Designing a nanobody against a Bosea Rap1a domain protein

The target is a Rap1a immunity protein domain-containing protein from Bosea sp. 124, possibly just one domain of it.

Target sequence: MSVFRANTIALYLPLYFLGALVIANDVSAQTLTAGVVMEKMEAGDRYTYVAGIVEGLAHARFVKDNKDTQGRACIYTWFYDDKATLPKIYAAFEKYPGTLPGAVVGALAATKCGV

The site is mostly helical, with one stretch running from target Glu42 to Glu55 and another from Tyr76 to Leu86. The binder is a 126-residue nanobody with binding loops CDR1, CDR2 and CDR3, numbered sequentially rather than by an antibody scheme.

Starting binder: QVQLVESGGGLVQAGGSLRLSCAVSGRITSRDSLGWFRQAPGKEREFVATIIGGTGPELYADSVKGRFTISRDTAKNMVFLQMNSLKIEDTALYYCAVGPFYYGPGYRSESRYSYWGQGTQVTVSS

Predicted structure:
Amino acid sequence: MSVFRANTIALYLPLYFLGALVIANDVSAQTLTAGVVMEKMEAGDRYTYVAGIVEGLAHARFVKDNKDTQGRACIYTWFYDDKATLPKIYAAFEKYPGTLPGAVVGALAATKCGV
Amino acid sequence: QVQLVESGGGLVQAGGSLRLSCAVSGRITSRDSLGWFRQAPGKEREFVATIIGGTGPELYADSVKGRFTISRDTAKNMVFLQMNSLKIEDTALYYCAVGPFYYGPGYRSESRYSYWGQGTQVTVSS
């Protein structure tokens, strides 16, 4: 009676190992930090990602300011019209690679345009 | 409305160079992308190069990296494509295009571009 139960366990091991071998790349689920943005994104994707953050910050500022446009316009001018801004953002991502990209961009925007 | 007029196409030998120009009339913003696409006979139109806005990066298709350079003269509202080390497979009708910036992937897609020129022919001979 007990010998047949031991053989049942051996028959499941091959199927279990086949299922386990499918999960090789779970490491890709890491937090999207400033360092990951610099390492893993190509230049076009990185720019569009950062621009999305900036648009969110600009809209949040507009709402916070009770639909006054001055702070929002400062953020837009800072990001879209100043060629020094993008290299500064990327340098900050390199310097603080463990931080969230939104926190870095938000801090730089606040330095230029207040809160 | 935005209107685009390409010029500078022609016949050139392989290994040669050519400079395309695009005159942009009408109002565009610093968020708009300015790009070049090309269409070889019997093929779909493909991305060549783009400048995202006034301060965004210059981006290239892998097939042209290191050989082609996109540039812009914002004062004259012009876009240029300097094409060096030309190959027979660069033979195509070249289009200038303008489109609004969208967040996320797709800046290489022609569907992102709203205004197009008529194109200028580039023919590379052996």
């Amino acid at each position: 009676m007990s010998v047949f139960r031991a053989n049942t366990i051996a028959l499941y091991l091959p199927l279990y190992f086949l299922g386990a071998l499918v999960i090789a790349n779970d490491v890709s689920a890491q937090t999207l930090t400033a360092g990951v943005v610099m390492e893993k994104m190509e230049a076009g994707d990185r720019y569009t990602y950062v621009a999305g953050i900036v648009e969110g910050l600009a809209h949040a500022r507009f709402v916070k300011d009770n639909k006054d446009t001055q702070g929002r316009a400062c953020i837009y001018t800072w990001f879209y019209d100043d060629k020094a801004t993008l290299p500064k953002i990327y340098a900050a991502f390199e310097k603080y690679p463990g931080t969230l990209p939104g926190a870095v961009v938000g801090a730089l925007a606040a330095t230029k345009c207040g809160v | 409305q935005v209107q685009l007029v390409e010029s500078g196409g022609g016949l050139v030998q392989a290994g040669g160079s050519l400079r395309l120009s695009c005159a942009v009339s009408g109002r565009i913003t610093s968020r708009d992308s300015l790009g070049w696409f090309r269409q070889a006979p019997g093929k779909e139109r493909e991305f060549v190069a783009t400048i995202i806005g006034g301060t965004g990066p210059e981006l290239y298709a892998d097939s042209v990296k290191g050989r082609f350079t996109i540039s812009r003269d914002t004062a004259k509202n012009m876009v240029f494509l300097q094409m060096n080390s030309l190959k027979i497979e660069d033979t195509a009708l070249y289009y200038c295009a303008v489109g609004p910036f969208y967040y996320g992937p797709g800046y290489r897609s022609e569907s992102r571009y709203s205004y197009w020129g008529q194109g200028t022919q580039v023919t590379v001979s052996s």

All structures and outcomes here are computed rather than measured, so each verdict on binding is a prediction from a modeled interface. Each round modifies the reference, meaning the best design so far.

Round 1. The starting binder has no reliable placement on the target, so the contacts of its CDR3 residue Pro100 are unknown. Does Pro100Lys help, hurt or make no difference? Result: it helps predicted binding and becomes the reference. The binder now has a credible placement, yet Lys100 makes no lasting target contact. The benefit may be indirect, perhaps from freeing the loop of proline's backbone constraint.

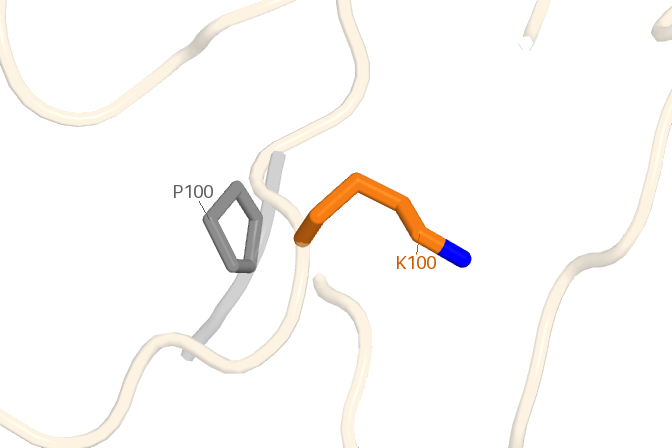
Pro100Lys, with no target residue near enough to draw; close-ups show the old side chain in gray, the new in orange and target residues in blue. Throughout, dashed lines are the polar contacts of just the one model drawn; the text counts only contacts that most of the models share.

Round 2. In CDR2, Thr55 hydrogen-bonds to the target's Phe79 backbone and rests against Tyr80 and Lys83, while binder Leu59 covers target Ala43 and Gly44. What happens to binding with Thr55His+Leu59Gly? Result: predicted binding decreases, and the reference stays. The binder loses its reliable placement. Histidine may crowd its neighbors and glycine removes a nonpolar side chain, but their effects cannot be separated.

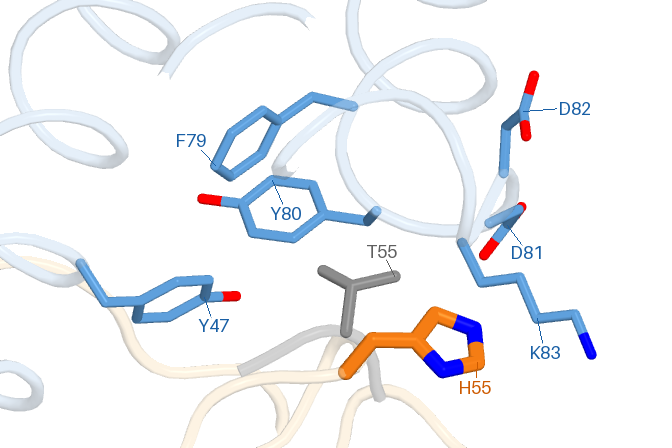
Thr55His, with target Tyr47, Phe79, Tyr80 and Lys83.

Round 3. Gly56 in CDR2 grazes target Tyr47, and Tyr103 in CDR3 lies against target Glu55. If you introduce Gly56Arg+Tyr103Glu, does binding go down? Result: yes, it is predicted to drop sharply, and the pair is discarded. No dependable complex emerges. The new glutamate could repel target Glu55, or arginine could strain a turn suited to glycine.

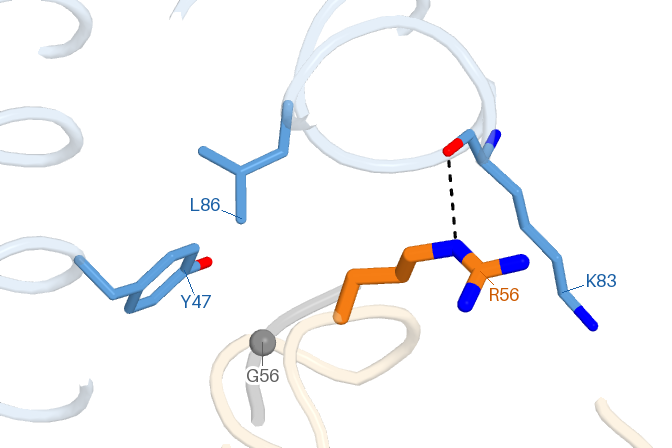
Gly56Arg, with target Tyr47, Lys83 and Leu86.

Round 4. Binder Thr55 still bonds to the target's Phe79 backbone, beside Tyr80 and Lys83. Does the Thr55Asn variant bind more tightly than the reference? Result: no, predicted binding is essentially unchanged, and threonine stays. Asparagine keeps the backbone bond and the Tyr80 contact, and also touches and hydrogen-bonds to target Tyr47. Another small polar side chain can apparently do the same job.

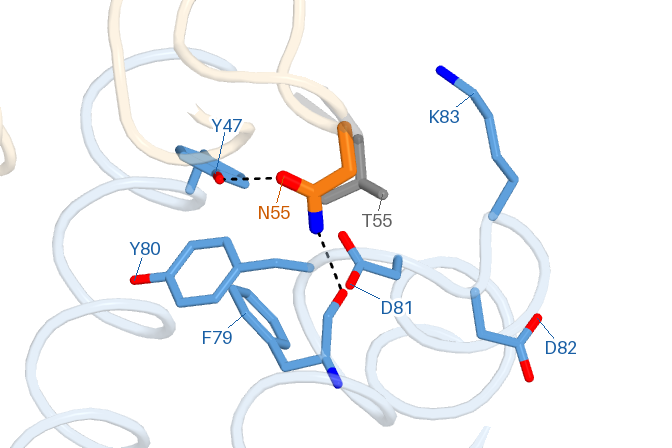
Thr55Asn, with target Tyr47, Phe79, Tyr80 and Lys83.

Round 5. The backbone of Gly54 in CDR2 hydrogen-bonds to target Lys83. How would you rate Gly54Lys: helpful, harmful or neutral? Result: helpful in the prediction, so it joins the reference. Lys54 only brushes target Tyr80, Asp81 and Lys83. Elsewhere, binder Thr55 gains contact with target Asp82, and binder Arg108 loses its salt bridge to target Glu42. A positive charge near the two aspartates may explain the gain.

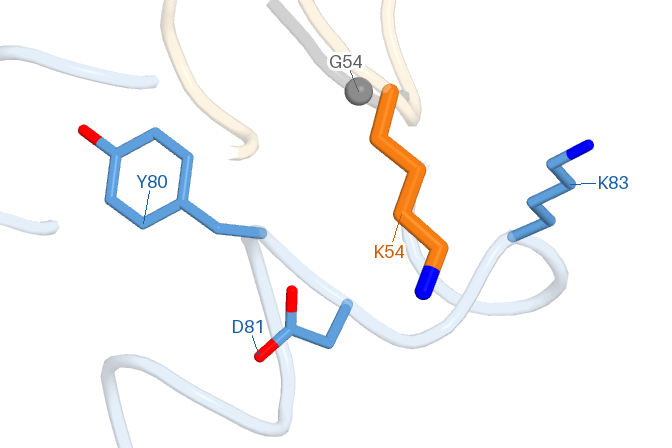
Gly54Lys, with target Tyr80, Asp81 and Lys83.

Round 6. Ser30 in CDR1 hydrogen-bonds to target Asp81. Suppose you introduce Ser30Phe: what happens to binding? Result: modeled binding decreases, so serine stays. Phenylalanine leans on target Tyr80 but cannot supply the hydrogen bond. Salt bridges form from binder Lys54 to target Asp81 and from binder Arg108 to target Glu42, so the contacts alone do not explain the decline. A bulky nonpolar ring may suit this acidic spot poorly.

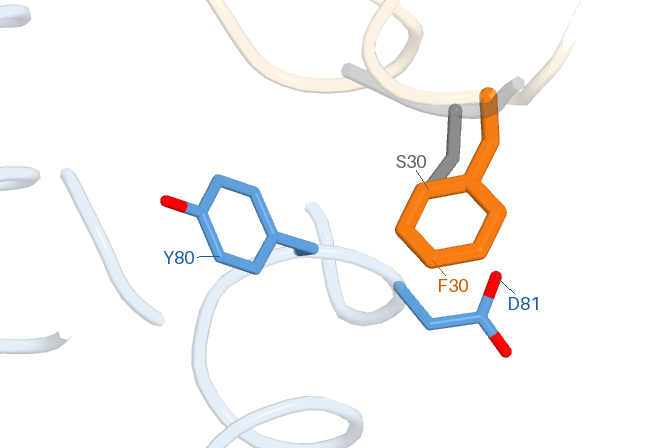
Ser30Phe, with target Tyr80 and Asp81.

Round 7. Leu34 in CDR1 has no persistent contact with the target. Does binding go down with Leu34Met? Result: no, it is predicted to hold steady, and the reference keeps leucine. Methionine does not engage the target either. Exchanging similarly sized nonpolar side chains here probably leaves the binding surface much as it is.

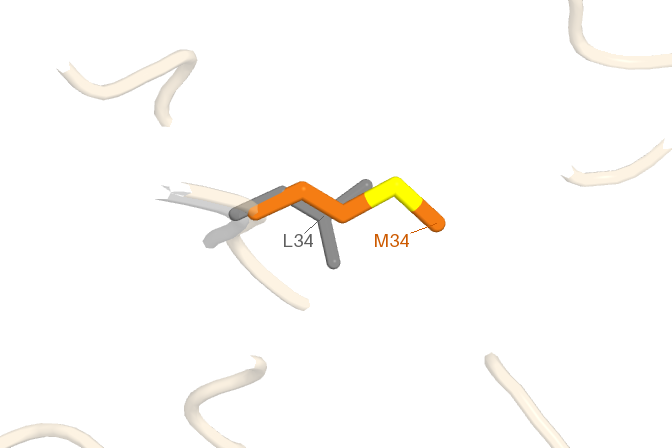
Leu34Met, with no target residue near enough to draw.

Round 8. Tyr102 in CDR3 makes only glancing contact with target Thr48. Does the Tyr102Arg variant bind more tightly than the reference? Result: yes, it is predicted to bind more tightly and is carried forward. Arg102 forms a salt bridge with target Glu55, lies against Tyr80 and hydrogen-bonds through its own backbone to Tyr47. Binder Arg31 switches its salt bridge from target Glu55 to Asp81, which loses its bond to binder Ser30 but gains a backbone bond to binder Lys54. Giving each of these acids its own arginine plausibly accounts for the improvement.

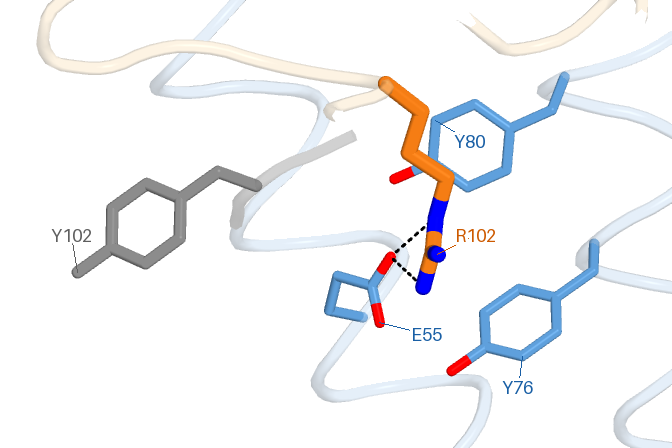
Tyr102Arg, with the old binder laid onto the new pose, beside target Glu55, Tyr76 and Tyr80.

Round 9. Pro57 in CDR2 sits against target Tyr47. Does Pro57Ala help, hurt or leave things level? Result: it hurts predicted binding badly, and proline stays. The binder can no longer be placed with confidence. Proline probably both shapes the loop and offers a ring that fits against the tyrosine, and alanine does neither.

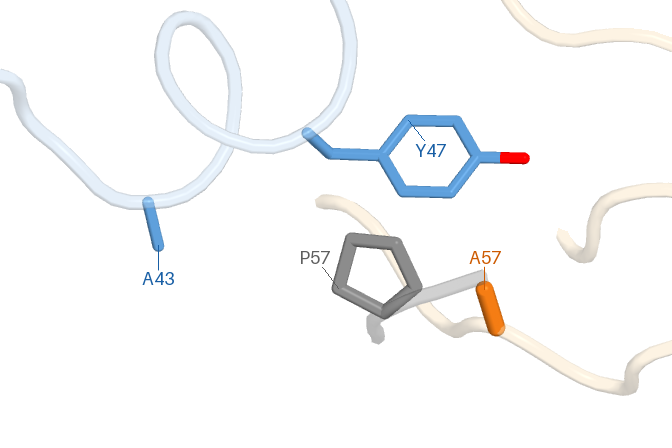
Pro57Ala, with target Ala43 and Tyr47.

Round 10. While binder Pro57 meets target Tyr47, Tyr107 in CDR3 lies over target Gly44. What happens to binding with Pro57Leu+Tyr107Val? Result: computed binding decreases steeply, and neither substitution is kept. The model finds no convincing arrangement. Losing proline could be enough, as round 9 suggests, though losing the aromatic ring may contribute.

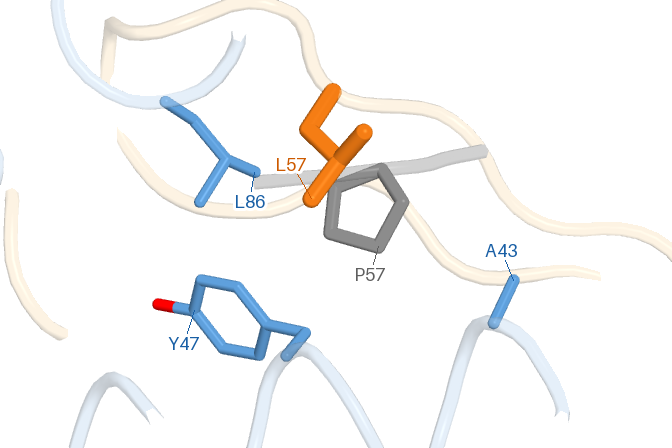
Pro57Leu, with target Ala43, Tyr47 and Leu86.

Round 11. Binder Tyr107 covers target Gly44, and its CDR3 neighbor Arg108 has a salt bridge to target Glu42 in the current reference. If you introduce Tyr107Arg+Arg108Phe, does binding go down? Result: yes, predicted binding drops greatly, and the reference stands. Neither new side chain holds on to the target, and binder Arg31 returns from target Asp81 to Glu55. The loop still carries a ring and a positive charge, which suggests that their exact positions matter.

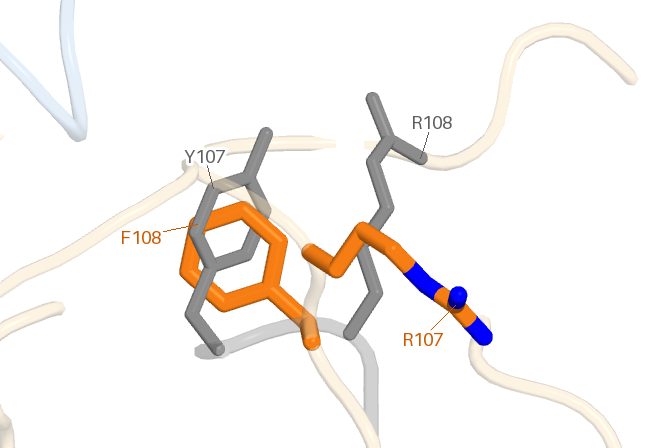
Tyr107Arg+Arg108Phe, with the old binder laid onto the new pose and no target residue near enough to draw.

Round 12. Consider binder Tyr107 alone, still resting on target Gly44. Does the Tyr107His variant bind more tightly than the reference? Result: no, modeled binding is weaker, and the variant is set aside. Histidine touches target Gly44 and Thr48, but binder Leu59 loses target Ala43, and binder Arg31 and Lys54 lose their bonds to target Asp81. Other contacts form, so the cause is uncertain; the smaller ring may seat the binder less well.

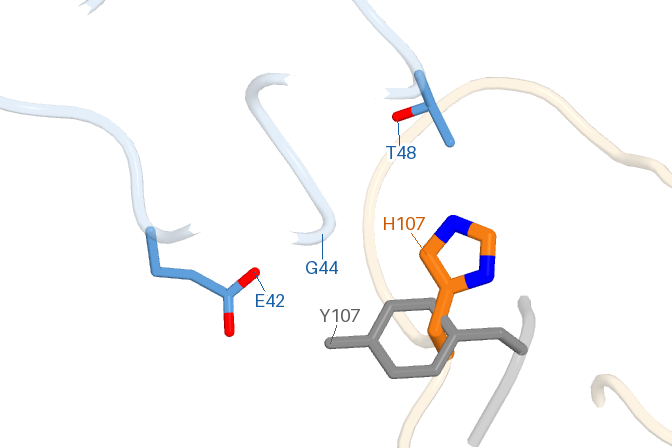
Tyr107His, with target Glu42, Gly44 and Thr48.

Round 13. Binder Tyr103 now spreads across target Tyr47, Ala51, Glu55 and Tyr80. Is Tyr103Met helpful, harmful or neutral? Result: neutral for predicted binding, so tyrosine stays. Methionine retains only the Ala51 contact. Binder Arg102 loses its salt bridge to target Glu55, but binder Arg31 takes over that partner and binder Ser30 regains target Asp81. These exchanges may offset the lost packing.

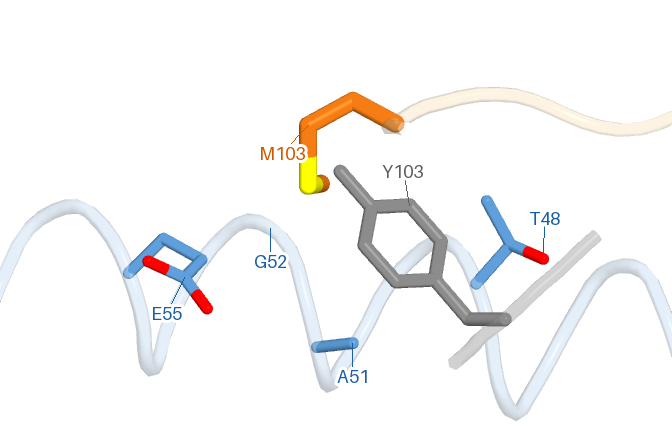
Tyr103Met, with the old binder laid onto the new pose, beside target Thr48, Ala51, Gly52 and Glu55.

Round 14. Binder Leu34 remains without a stable target partner, and binder Tyr107 lies on target Gly44. What happens to binding with Leu34Met+Tyr107Trp? Result: predicted binding increases, and both substitutions enter the reference. Trp107 covers target Glu42 and Gly44 and hydrogen-bonds to Asp45, while binder Thr55 gains a bond to target Tyr47. Met34 makes no lasting contact and is neutral alone in round 7, so tryptophan, with its broad ring and hydrogen-bond donor, is the likelier cause.

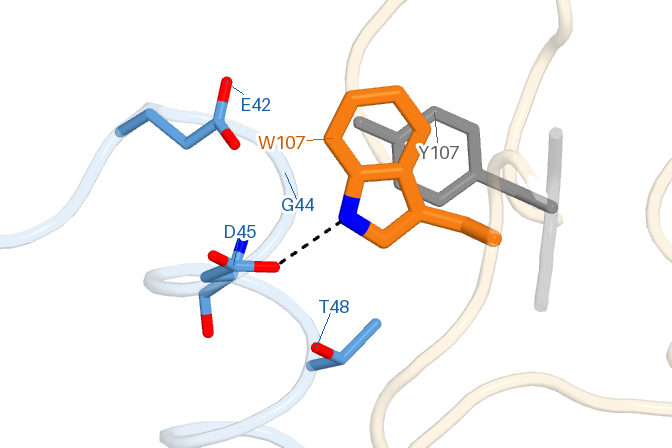
Tyr107Trp, with target Glu42, Gly44, Asp45 and Thr48.

Round 15. Binder Tyr103 now rests on target Ala51, Gly52 and Glu55, and binder Arg108 pairs with target Glu42. Does binding go down with Tyr103His+Arg108Asp? Result: yes, a large drop is predicted, and the pair is discarded. Histidine touches only Glu55, and aspartate finds no steady partner. Reversing the charge near target Glu42 and uncovering the helix could both be costly.

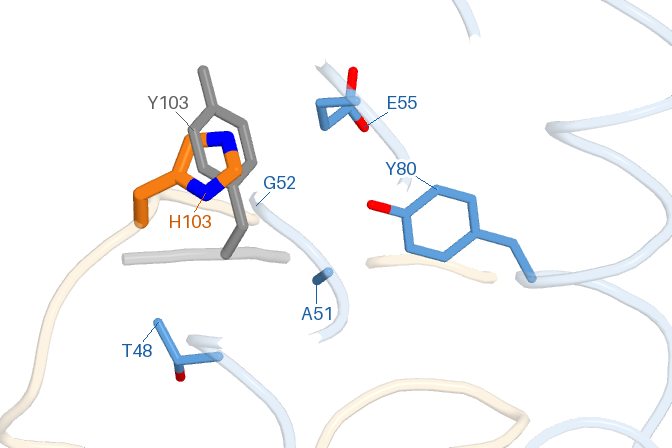
Tyr103His, with target Ala51, Gly52, Glu55 and Tyr80.

Round 16. Ile52 in CDR2 contacts target Tyr47, while binder Tyr103 covers target Ala51, Gly52 and Glu55. Does Ile52Trp+Tyr103Leu bind more tightly than the reference? Result: no, computed binding is far weaker, and the reference holds. Tryptophan still meets Tyr47, and leucine keeps Ala51 and Gly52 but loses Glu55. Binder Thr55 also loses its bond to target Tyr47, so the larger side chain may disturb CDR2, although neither substitution is tested alone.

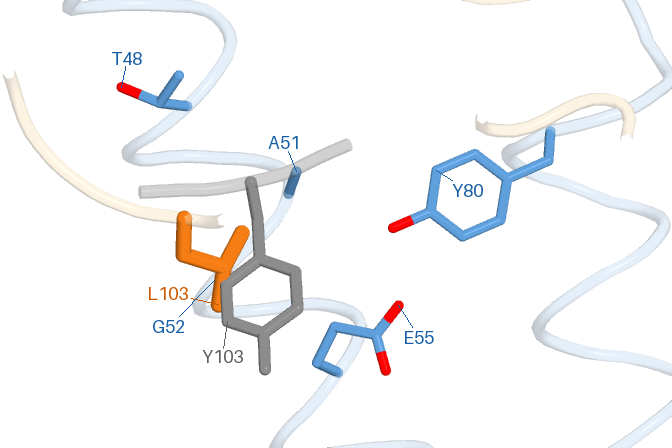
Tyr103Leu, with target Ala51, Gly52, Glu55 and Tyr80.

Round 17. Binder Thr55 hydrogen-bonds to target Tyr47 and the Phe79 backbone, nestling against Tyr80 through Lys83. Would you rate Thr55Ile as helping, hurting or neutral? Result: it hurts predicted binding severely and is not kept. Isoleucine touches target Tyr47, Tyr80, Lys83 and Leu86, but the hydrogen bonds vanish, and binder Trp107 loses target Glu42 and Asp45. Since asparagine is tolerated in round 4, hydrogen bonding seems to matter more here than nonpolar contact.

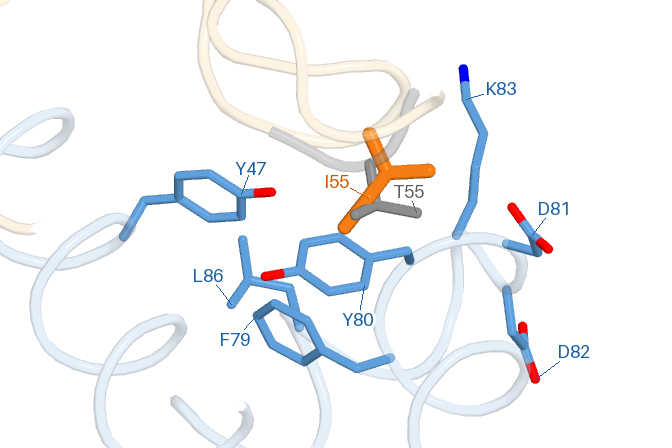
Thr55Ile, with target Tyr47, Phe79, Tyr80, Lys83 and Leu86.

Round 18. Binder Leu59 lies against target Ala43 and Gly44. Suppose you introduce Leu59Phe: what happens to binding? Result: predicted binding decreases sharply, and leucine stays. Phenylalanine keeps those contacts and reaches target Tyr47. Despite some gains elsewhere, binder Arg31 loses target Tyr80 and its salt bridge to Asp81. The larger ring may shift the binder, so that extra local contact comes at a cost to CDR1.

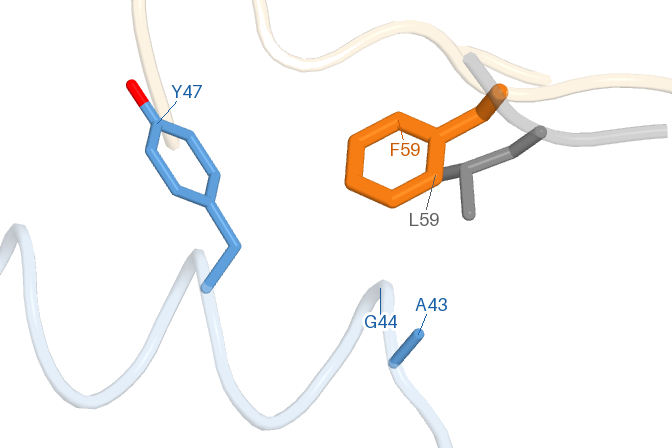
Leu59Phe, with target Ala43, Gly44 and Tyr47.

The best design is the reference from round 14, carrying Leu34Met+Gly54Lys+Pro100Lys+Tyr102Arg+Tyr107Trp. Its predicted binding is far better than the starting binder's, though confidence in the modeled interface is only moderate.

Final binder: QVQLVESGGGLVQAGGSLRLSCAVSGRITSRDSMGWFRQAPGKEREFVATIIGKTGPELYADSVKGRFTISRDTAKNMVFLQMNSLKIEDTALYYCAVGKFRYGPGWRSESRYSYWGQGTQVTVSS

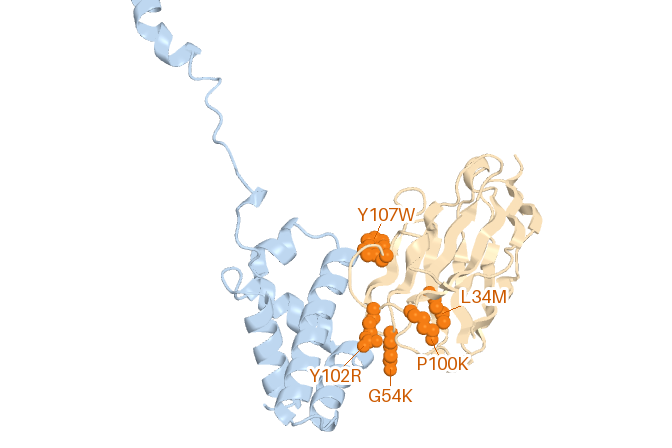
The whole final complex, with the target pale blue, the binder pale orange and side chains that differ from the start as orange spheres.

What does this target want from a binder? The predictions favor positive side chains facing its acids: binder Arg31 and Lys54 at target Asp81, binder Arg102 at target Glu55, and binder Arg108 at target Glu42. Over target Gly44, they favor a broad ring at binder position 107, with tryptophan also bonding to target Asp45. Binder position 103 covers target Ala51 and accepts tyrosine or methionine, while the backbone of binder Gly104 bonds to target Thr48.

In CDR2, the predictions favor a small hydrogen-bonding residue at 55, proline at 57 and leucine at 59, with binder Ile52 joining Pro57 against target Tyr47. Lysine is preferred to proline at binder position 100, even without direct contact.

They argue against replacing binder Pro57, or placing isoleucine at 55, phenylalanine at 30 or 59, or histidine at 107. Acidic residues at binder positions 103 and 108 and added bulk at 52 and 56 also look unfavorable, but that evidence comes only from paired substitutions.